# Two helices on a mixed-charge surface: a minibinder for a protein arginine phosphatase

## The chemical problem of the site

The target is a bacterial low molecular weight protein arginine phosphatase, an enzyme that removes phosphate from arginine side chains. The surface considered here is difficult because it is chemically uneven. A small greasy patch sits beside several acidic side chains, and arginines lie a short distance away. A binder must therefore bury nonpolar surface and place charges of the correct sign, all within one small footprint. Everything reported below, structures and binding effects alike, is computed, not measured.

Target sequence: MELLRVLFVCTGNICRSPMAEGLARHHAVRRGIPLSCASAGVGARSDLPASENGVQALRAKGVDIAEHRSQRIDGAQIEWADLIVAMEEEHRLAVREIPESTGKSVVLLSEWAGERPLGPGITDPIGGSPAEYARTADEIEGYIKRALARL

The starting binder is a minibinder of 63 residues, which meets the target through two helices and a short loop before the first.

Starting binder sequence: QPREPSGEMSPLRFFRWLEDEQEEFLRRLARRRPGLSRREAEAAADRFGARRKRLYRRLRAAR

Structure prediction before any mutation:
């Protein structure tokens, strides 16, 4: 199996997509899958750390994303990617407005896991509680594990 | 720049606008409530963003 380059995309690249990147990298290593992971945001500002609740949610899983720095999605990252994985349908639509996305595979995380989406995507944690972030991290991890099992 | 999303905004334009609006919201909040914890401020910004995403979806669907 050749190296697969995956770009995870959300809005700000400080919550959902850094968690997806970290979980995908972690589980790919444990499964011996040659995966190269990155993440970006359709509205991101550069060089922000991941949300503290997201960092802690992943630490509870043995995954460290403390060194993550946010980046805005651009054509170079899209060209680098073999697969672009969006957290919500609206993120997929935003990526499709970027010309370099033409001809690229852009899927929701649930679709990559082999499931039919029931709503717009991964729920944005409202209110910012640690428990809400932990539930979001669990959901993302479940999809990541299923997606990697299919490779 | 409007404080509410428009159904006319493309998804890419909306998310870029939203990030700027959340940053400006945080700046105003810090000035009005200097004792507010970082966690409380982030939670408020998240609620602001979530409300704007829901509104945008409704406005876009109504077009």
């Amino acid at each position: 199996m050749e190296l697969l380059r995956v770009l995870f995309v959300c809005t700000g690249n400080i919550c959902r997509s850094p968690m997806a990147e970290g979980l995908a990298r972690h589980h790919a290593v444990r499964r011996g899958i040659p995966l190269s992971c990155a993440s970006a945001g359709v509205g991101a500002r550069s060089d922000l750390p991941a949300s503290e609740n997201g960092v802690q949610a992943l630490r509870a899983k043995g995954v460290d994303i403390a060194e993550h720095r946010s980046q805005r999605i651009d054509g170079a990252q899209i060209e680098w990617a073999d697969l672009i994985v969006a957290m919500e349908e609206e993120h997929r639509l935003a990526v499709r407005e970027i010309p370099e996305s033409t001809g690229k595979s852009v899927v929701l995380l649930s679709e990559w896991a082999g499931e039919r989406p029931l709503g717009p995507g991964i729920t944005d944690p409202i209110g910012g509680s640690p428990a809400e972030y932990a539930r979001t991290a669990d959901e993302i991890e479940g999809y990541i594990k299923r997606a990697l099992a299919r490779l | 720049q409007p404080r509410e999303p428009s159904g006319e905004m493309s998804p890419l334009r909306f998310f870029r606008w939203l990030e700027d609006e959340q940053e400006e919201f945080l700046r105003r909040l810090a000035r009005r409530r200097p004792g507010l914890s970082r966690r409380e401020a982030e939670a408020a910004a998240d609620r602001f963003g979530a409300r704007r995403k829901r509104l945008y979806r409704r406005l876009r669907a109504a077009r």

In the starting model, binder Pro11 and Leu12 cover target Leu93 and Ala94, while binder Phe15 lies against target Thr11, Val42, Glu90 and His91. Binder Glu19 rests near target Gly43 and Arg45. On helix 2, binder Lys53, Arg57 and Arg60 form salt bridges with target Asp124, Glu88 and Glu90 respectively. This design is the first baseline, and each trial is compared with the baseline of its moment.

## The leading loop and the start of helix 1

Trial 1 is Gly7Ala, in the loop before helix 1. Gly7 has no steady contact with the target. With Gly7Ala, binding comes out weaker than for the baseline, by prediction. The model no longer settles on a clear placement for the binder. Since the residue touches nothing, contacts cannot explain the loss; reduced backbone freedom in the loop is one possibility. The baseline stands.

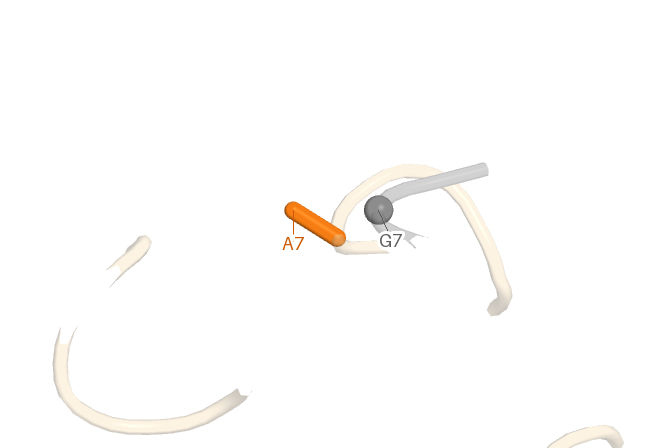
Close-up of Gly7Ala in the binder, with the old side chain gray and the new one orange; no target residue, which would be blue, is close enough to be drawn. Each close-up shows one of several predicted models, with close polar atoms joined by dashes; the discussion ignores those that don't recur across predictions.

Trial 2 is Leu12Ser, on helix 1. Leu12 packs against target Ala94 and Glu97, and its backbone hydrogen-bonds to Glu97. Binding-wise, the Leu12Ser variant is severely impaired, according to the model. No reliable placement remains from which to read Ser12's contacts. The likely reason is that a small polar side chain cannot replace leucine's nonpolar bulk. The baseline is kept.

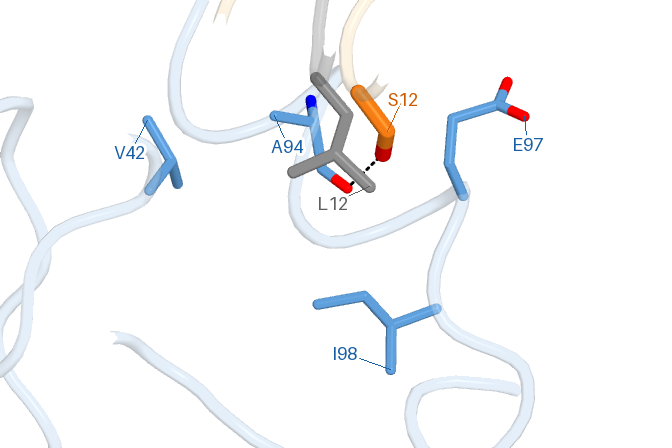
Close-up of Leu12Ser in the binder, with target Val42, Ala94, Glu97 and Ile98.

## The middle of helix 2

Trial 3 is Ala45Val. Binder Ala45 makes no steady contact with the target. On the matter of Ala45Val, predicted binding improves. Val45 still makes no steady contact of its own; the one recorded gain is elsewhere, where binder Glu19 now also packs against target Ala44. That is thin evidence, and the contacts do not really account for the improvement. The mutation is carried forward, so the baseline now contains Val45.

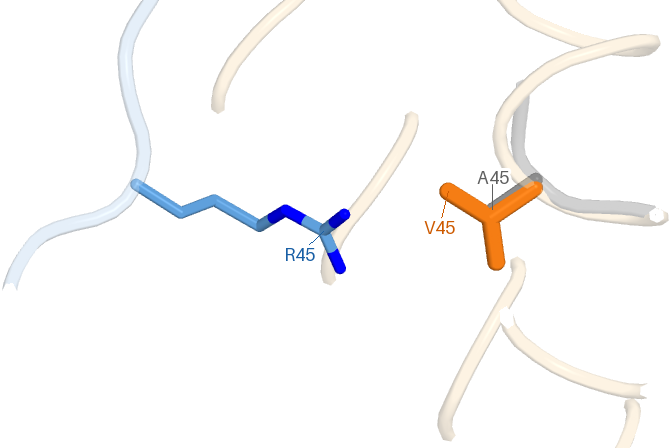
Close-up of Ala45Val, with the old binder laid onto the new pose and target Arg45 drawn.

Trial 4 is Asp46Asn, one residue further along. Asp46 packs against target Ile126. The Asp46Asn variant has been scored against the baseline, and its predicted binding was judged about equivalent. Asn46 keeps the contact with Ile126, presumably because the two side chains are nearly the same size. In this setting the negative charge seems to matter little. The baseline is unchanged.

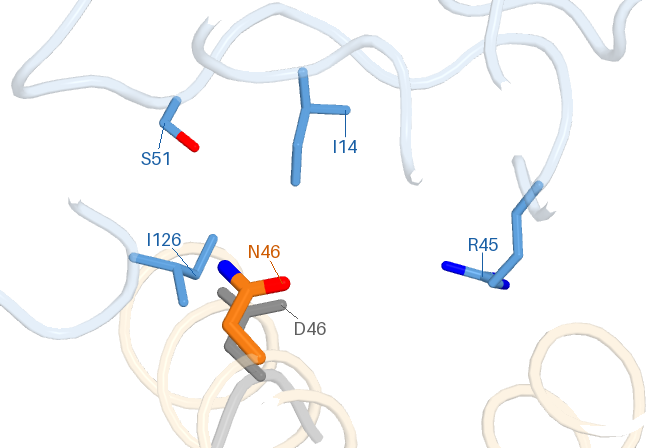
Close-up of Asp46Asn in the binder, with target Ile14, Arg45, Ser51 and Ile126.

## The greasy patch under helix 1

Trial 5 returns to Leu12 with Leu12Val. In the current baseline, Leu12 packs against target Ala94, Glu97 and Ile98, and keeps its backbone hydrogen bond to Glu97. Tagged Leu12Val, the binder now binds the target far less readily, by prediction. The model offers no dependable pose. Valine is nonpolar too, so greasiness alone appears insufficient; its shorter side chain probably fills the patch poorly. The mutation is dropped.

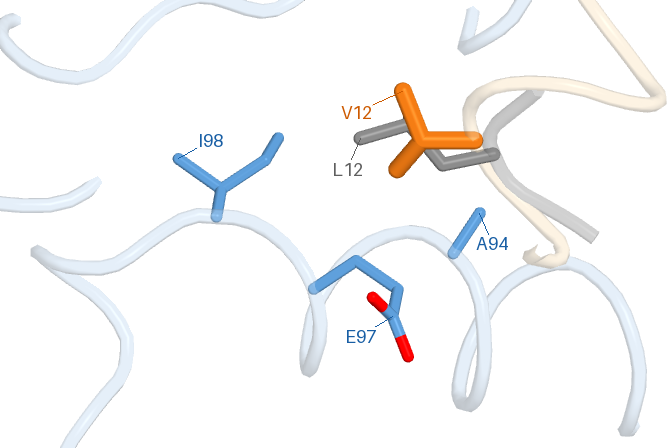
Close-up of Leu12Val in the binder, with target Ala94, Glu97 and Ile98.

Trial 6 is Pro11Leu. Pro11 packs against target Leu93 and Ala94. Should Pro11Leu be made, recognition of the target is expected to deteriorate sharply. Leu11 has no trustworthy position in the model, so its contacts cannot be described. A longer, more flexible side chain may simply be too large for the space proline occupies. The baseline stays.

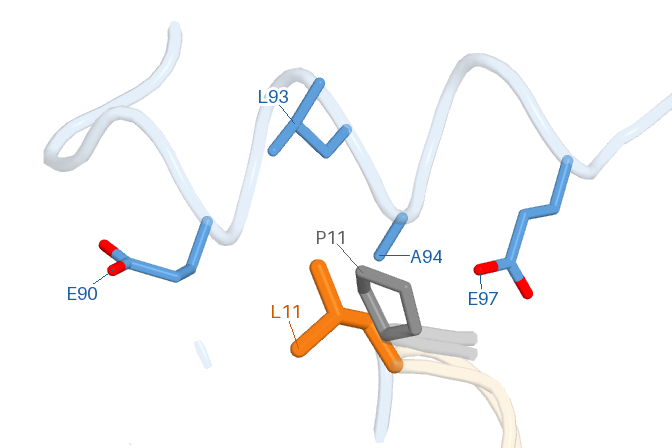
Close-up of Pro11Leu in the binder, with target Glu90, Leu93, Ala94 and Glu97.

Trial 7 is Pro11Ile, at the same position and against the same two target residues, Leu93 and Ala94. With Pro11Ile, binding comes out much weaker than for the baseline in the computation. Again the binder is not placed with any certainty. Isoleucine is branched where leucine is not, yet both are bulkier than proline, so excess size remains a plausible cause. The baseline is retained.

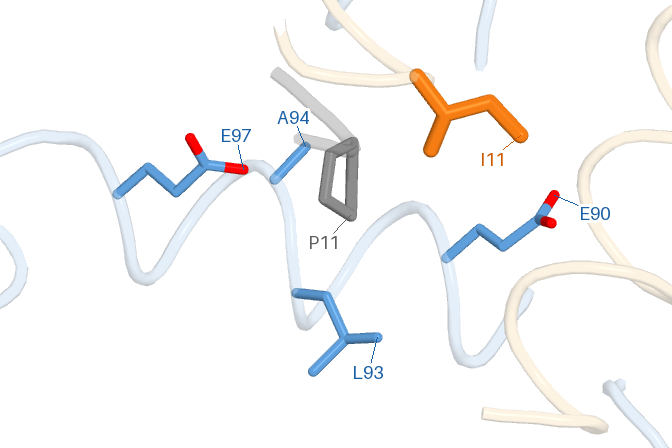
Close-up of Pro11Ile, with the variant laid onto the earlier design's pose and target Glu90, Leu93, Ala94 and Glu97 drawn.

## The far end of helix 2

Trial 8 is Lys53Phe. Binder Lys53 forms a salt bridge with target Asp124, but it also sits close to target Arg16, which carries the same positive charge. Binding-wise, the Lys53Phe variant is greatly improved, as predicted. Phe53 packs against target Glu88 and Glu90. Elsewhere, binder Glu42 now reaches target Leu48, Arg47 reaches Gly127 and Arg57 reaches Pro120, while Glu19 loses Ala44 and Arg57 no longer packs on Glu90. The gain probably comes from removing the like-charge clash and adding a broad aromatic surface, which together outweigh the lost salt bridge. The mutation is carried forward, and the baseline now holds both Val45 and Phe53.

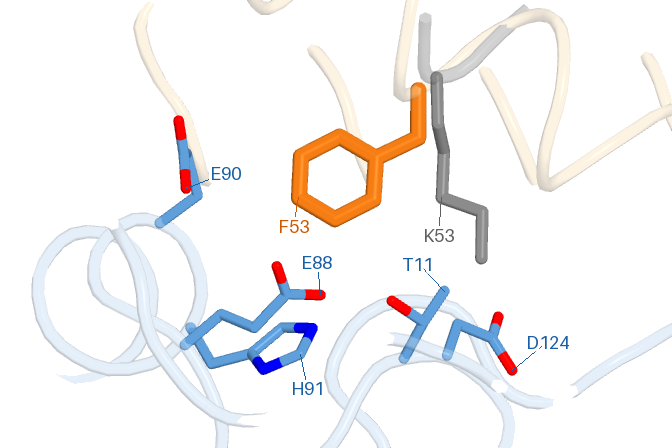
Close-up of Lys53Phe in the binder, with target Thr11, Glu88, Glu90, His91 and Asp124.

## The arginine side of helix 1

Trial 9 is Glu19Arg. In the new baseline, binder Glu19 packs against target Gly43 and Arg72, and forms a salt bridge with Arg72. On the matter of Glu19Arg, predicted binding suffers badly. No convincing pose survives. The mutation reverses the charge, so attraction to target Arg72 would become repulsion, which is the likely cause. The baseline stands.

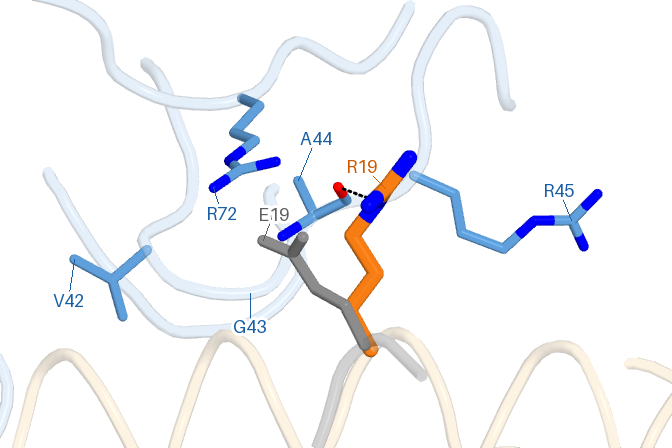
Close-up of Glu19Arg in the binder, with target Val42, Gly43, Ala44, Arg45 and Arg72.

Trial 10 is Asp20Ala, at the next residue. Asp20 makes no steady contact with the target. The Asp20Ala variant has been scored against the baseline, and its predicted binding was judged about equivalent. Ala20 is likewise free of contacts. Binder Glu19 gains target Ala44 and Glu42 loses Leu48, small shifts that may offset each other. The mutation is not carried forward.

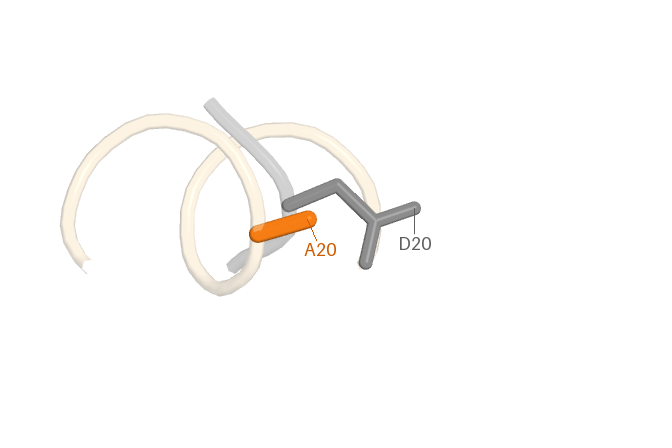
Close-up of Asp20Ala in the binder; no target residue is close enough to be drawn.

Trial 11 is Glu19Leu, which again replaces the partner of target Arg72. Tagged Glu19Leu, the binder now binds the target less readily, by prediction. Leu19 packs against target Gly43, Ala44 and Arg45, but the salt bridge is gone. Binder Glu42 also loses its contacts with target Arg45 and Leu48, and Arg57 loses Pro120. Extra nonpolar contact seemingly does not repay the missing charge. The baseline remains.

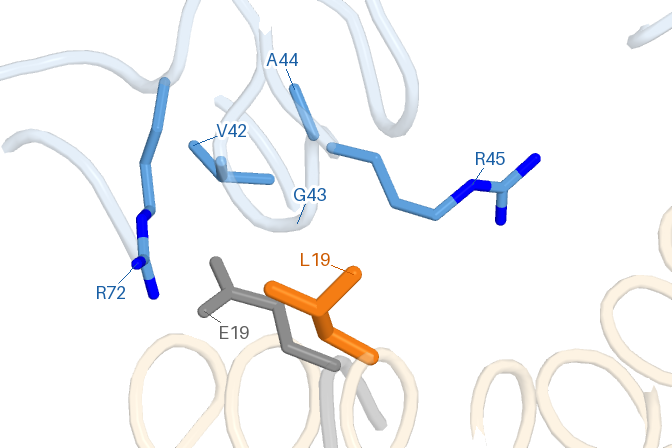
Close-up of Glu19Leu in the binder, with target Val42, Gly43, Ala44, Arg45 and Arg72.

## Anchors on both helices

Trial 12 is Arg57Gln, on helix 2. Arg57 forms salt bridges with target Glu88 and Glu90, and packs against Pro120. Should Arg57Gln be made, recognition of the target is predicted to deteriorate severely. The binder moves to a different pose, where the side chain of Gln57 hydrogen-bonds to the backbone of target Trp112 and packs against Arg150. Glutamine has no charge with which to hold the two glutamates, a probable reason for the shift. The baseline is kept.

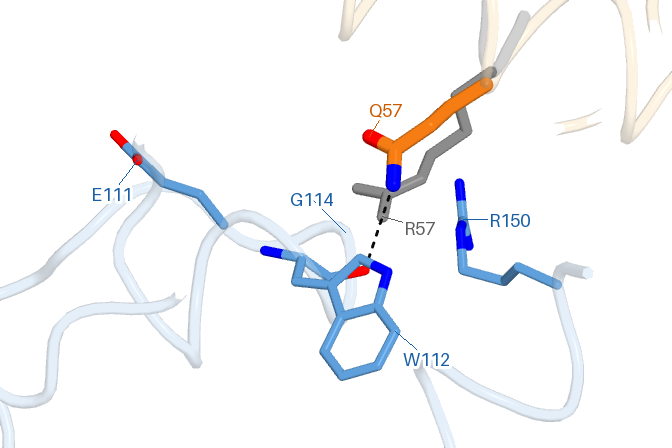
Close-up of Arg57Gln, with the old binder laid onto the new pose and target Glu111, Trp112, Gly114 and Arg150 drawn.

Trial 13 is Leu12Gln, at the leucine that covers target Ala94, Glu97 and Ile98. With Leu12Gln, binding comes out far weaker than for the baseline in the model. The binder relocates here too: Gln12 packs against target Glu2, Leu3, Leu4 and Asp82, and hydrogen-bonds to Asp82. Glutamine is long but polar, and so presumably a poor cover for the greasy patch. The mutation is rejected.

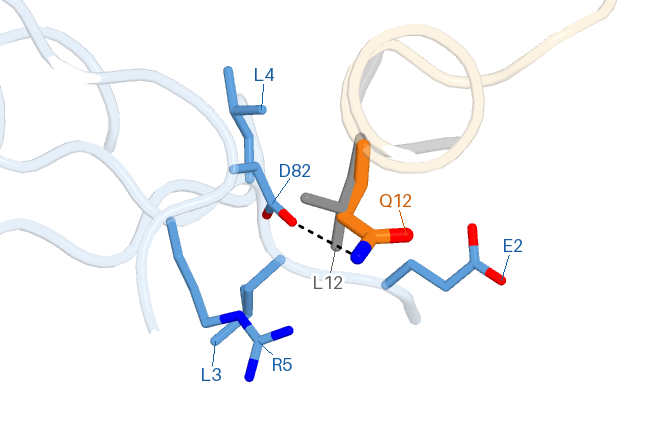
Close-up of Leu12Gln, with the old binder laid onto the new pose and target Glu2, Leu3, Leu4, Arg5 and Asp82 drawn.

Trial 14 is Phe15Trp. Phe15 packs against target Thr11, Val42, Glu90, His91 and Ala94. Binding-wise, the Phe15Trp variant is heavily impaired, by prediction. The pose changes, and Trp15 now packs against target Leu83 and Ser105. Both residues are aromatic, so the larger size of tryptophan is the likelier difficulty. The baseline stands.

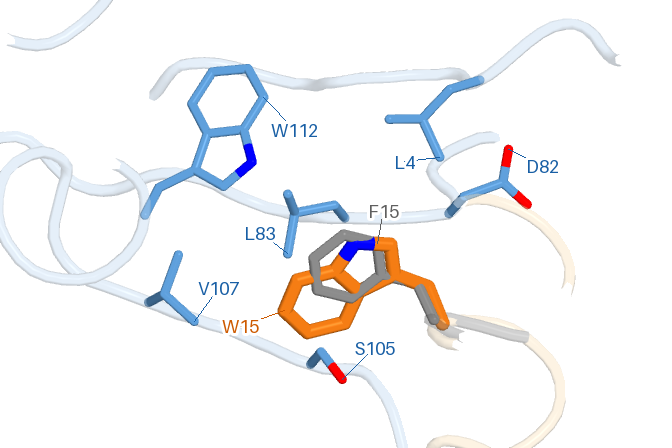
Close-up of Phe15Trp, with the old binder laid onto the new pose and target Leu4, Asp82, Leu83, Ser105, Val107 and Trp112 drawn.

## Acid length and the helix 1 edge

Trial 15 is Glu42Asp, on helix 2. Glu42 forms a salt bridge with target Arg45 and packs against Leu48. On the matter of Glu42Asp, predicted binding is essentially unaffected. Asp42 keeps the salt bridge but loses Leu48, while binder Val45 gains packing on target Arg45. Keeping the negative charge may be what preserves binding. The baseline is unchanged.

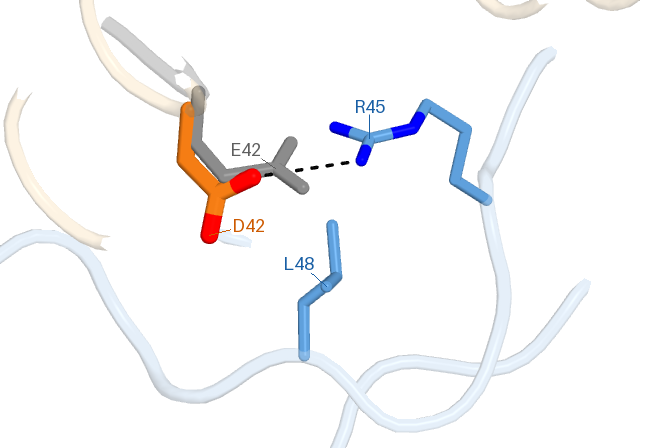
Close-up of Glu42Asp in the binder, with target Arg45 and Leu48.

Trial 16 is Glu19Asp, which shortens the acid facing target Gly43 and Arg72. The Glu19Asp variant has been scored against the baseline, and its predicted binding was judged worse. Asp19 retains the salt bridge with Arg72 and the packing on Gly43, but no longer packs against Arg72. The shorter side chain probably gives up that contact. The baseline stays.

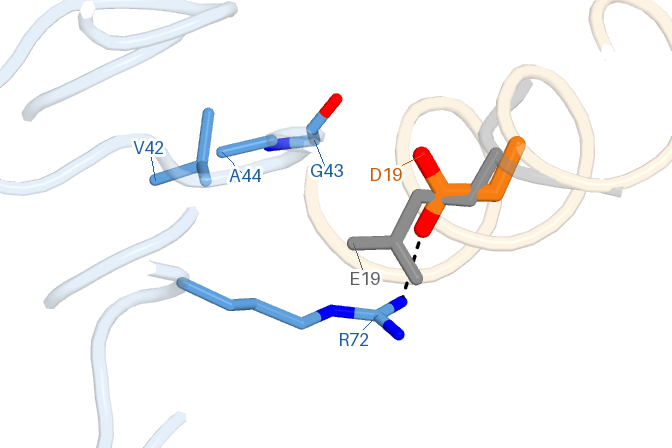
Close-up of Glu19Asp in the binder, with target Val42, Gly43, Ala44 and Arg72.

Trial 17 is Pro11Ala, at the residue resting on target Leu93 and Ala94. Tagged Pro11Ala, the binder now binds the target about as before, by prediction. Ala11 keeps both contacts and adds a backbone hydrogen bond to target Glu97. A small side chain apparently suits this spot. The baseline is retained.

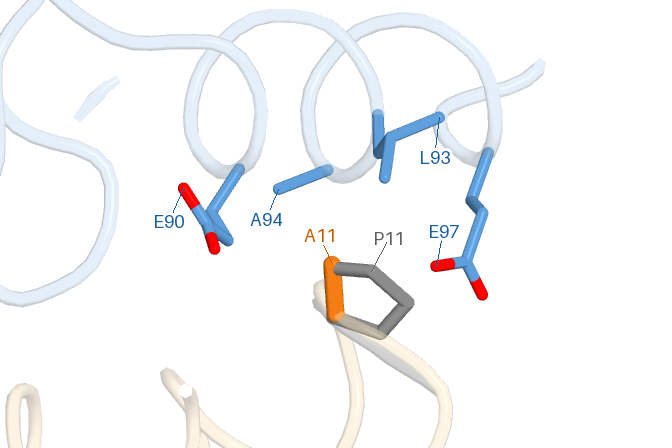
Close-up of Pro11Ala in the binder, with target Glu90, Leu93, Ala94 and Glu97.

Trial 18 is Glu19Pro, again at the partner of target Arg72. Should Glu19Pro be made, recognition of the target is predicted to deteriorate greatly. The model finds no firm pose. Proline carries no charge and tends to break a helix, and either could be responsible. The baseline stands.

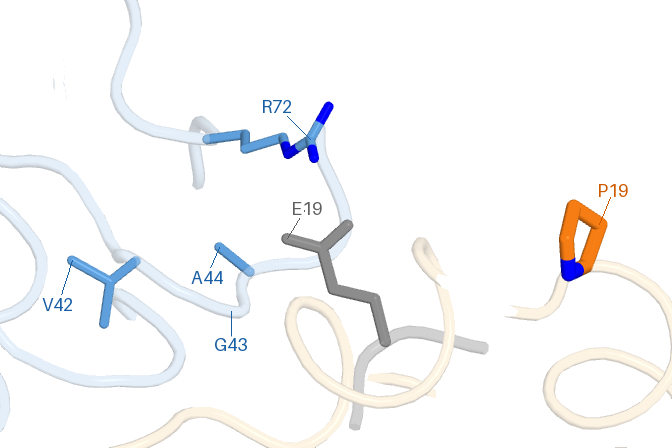
Close-up of Glu19Pro, with the variant laid onto the earlier design's pose and target Val42, Gly43, Ala44 and Arg72 drawn.

## What this target wants from a binder

The best design overall is the starting binder with Ala45Val + Lys53Phe. Its predicted binding is far better than that of the start, and its modelled interface is a confident one, though whether it binds in reality is unknown.

Final binder sequence: QPREPSGEMSPLRFFRWLEDEQEEFLRRLARRRPGLSRREAEAAVDRFGARRFRLYRRLRAAR

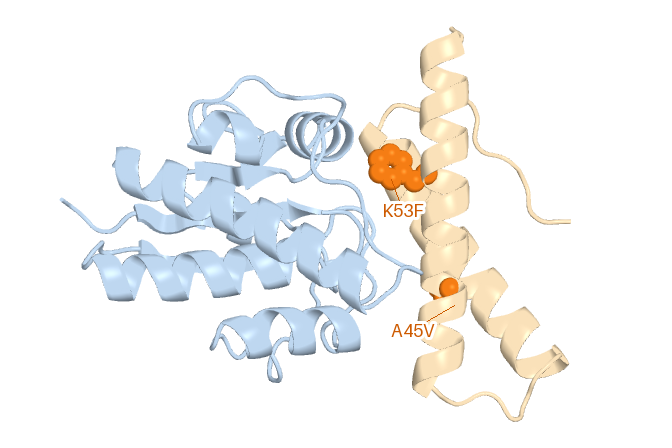
The whole final complex, with the target pale blue, the binder pale orange and the side chains that differ from the start shown as orange spheres.

The predictions favor a binder that treats the site as three neighboring zones. Over target Leu93, Ala94 and Ile98, they favor leucine at binder position 12, where serine, valine and glutamine all fare far worse. Position 11 wants something compact: proline and alanine are about equal, while leucine and isoleucine are much worse. Position 15 favors phenylalanine over the larger tryptophan.

Near target Arg72, position 19 wants a glutamate. Aspartate and leucine are worse, and arginine and proline much worse, so both negative charge and length appear to count. At position 42, facing target Arg45, either acid serves.

Beside target Glu88 and Glu90, the predictions favor phenylalanine over lysine at position 53 and arginine over glutamine at position 57. A positive charge thus helps at one position but not at its neighbor, where target Arg16 lies close by.

Some points stay open. Valine at position 45 is favored without a clear contact to explain it, and Gly7 is best left alone for reasons the contacts do not show. Asp46 tolerated asparagine before Phe53 was present, but the final model pairs it with target Arg45, and that setting is untested. Binder Ser10, Arg16 and Arg39 also touch the target in the final model, at Glu97, at Val42 and Arg72, and at Glu52, but no trial probes them. What to avoid is clearer: polar side chains over the greasy patch, bulk at positions 11 and 15, and positive charge facing the target's arginines.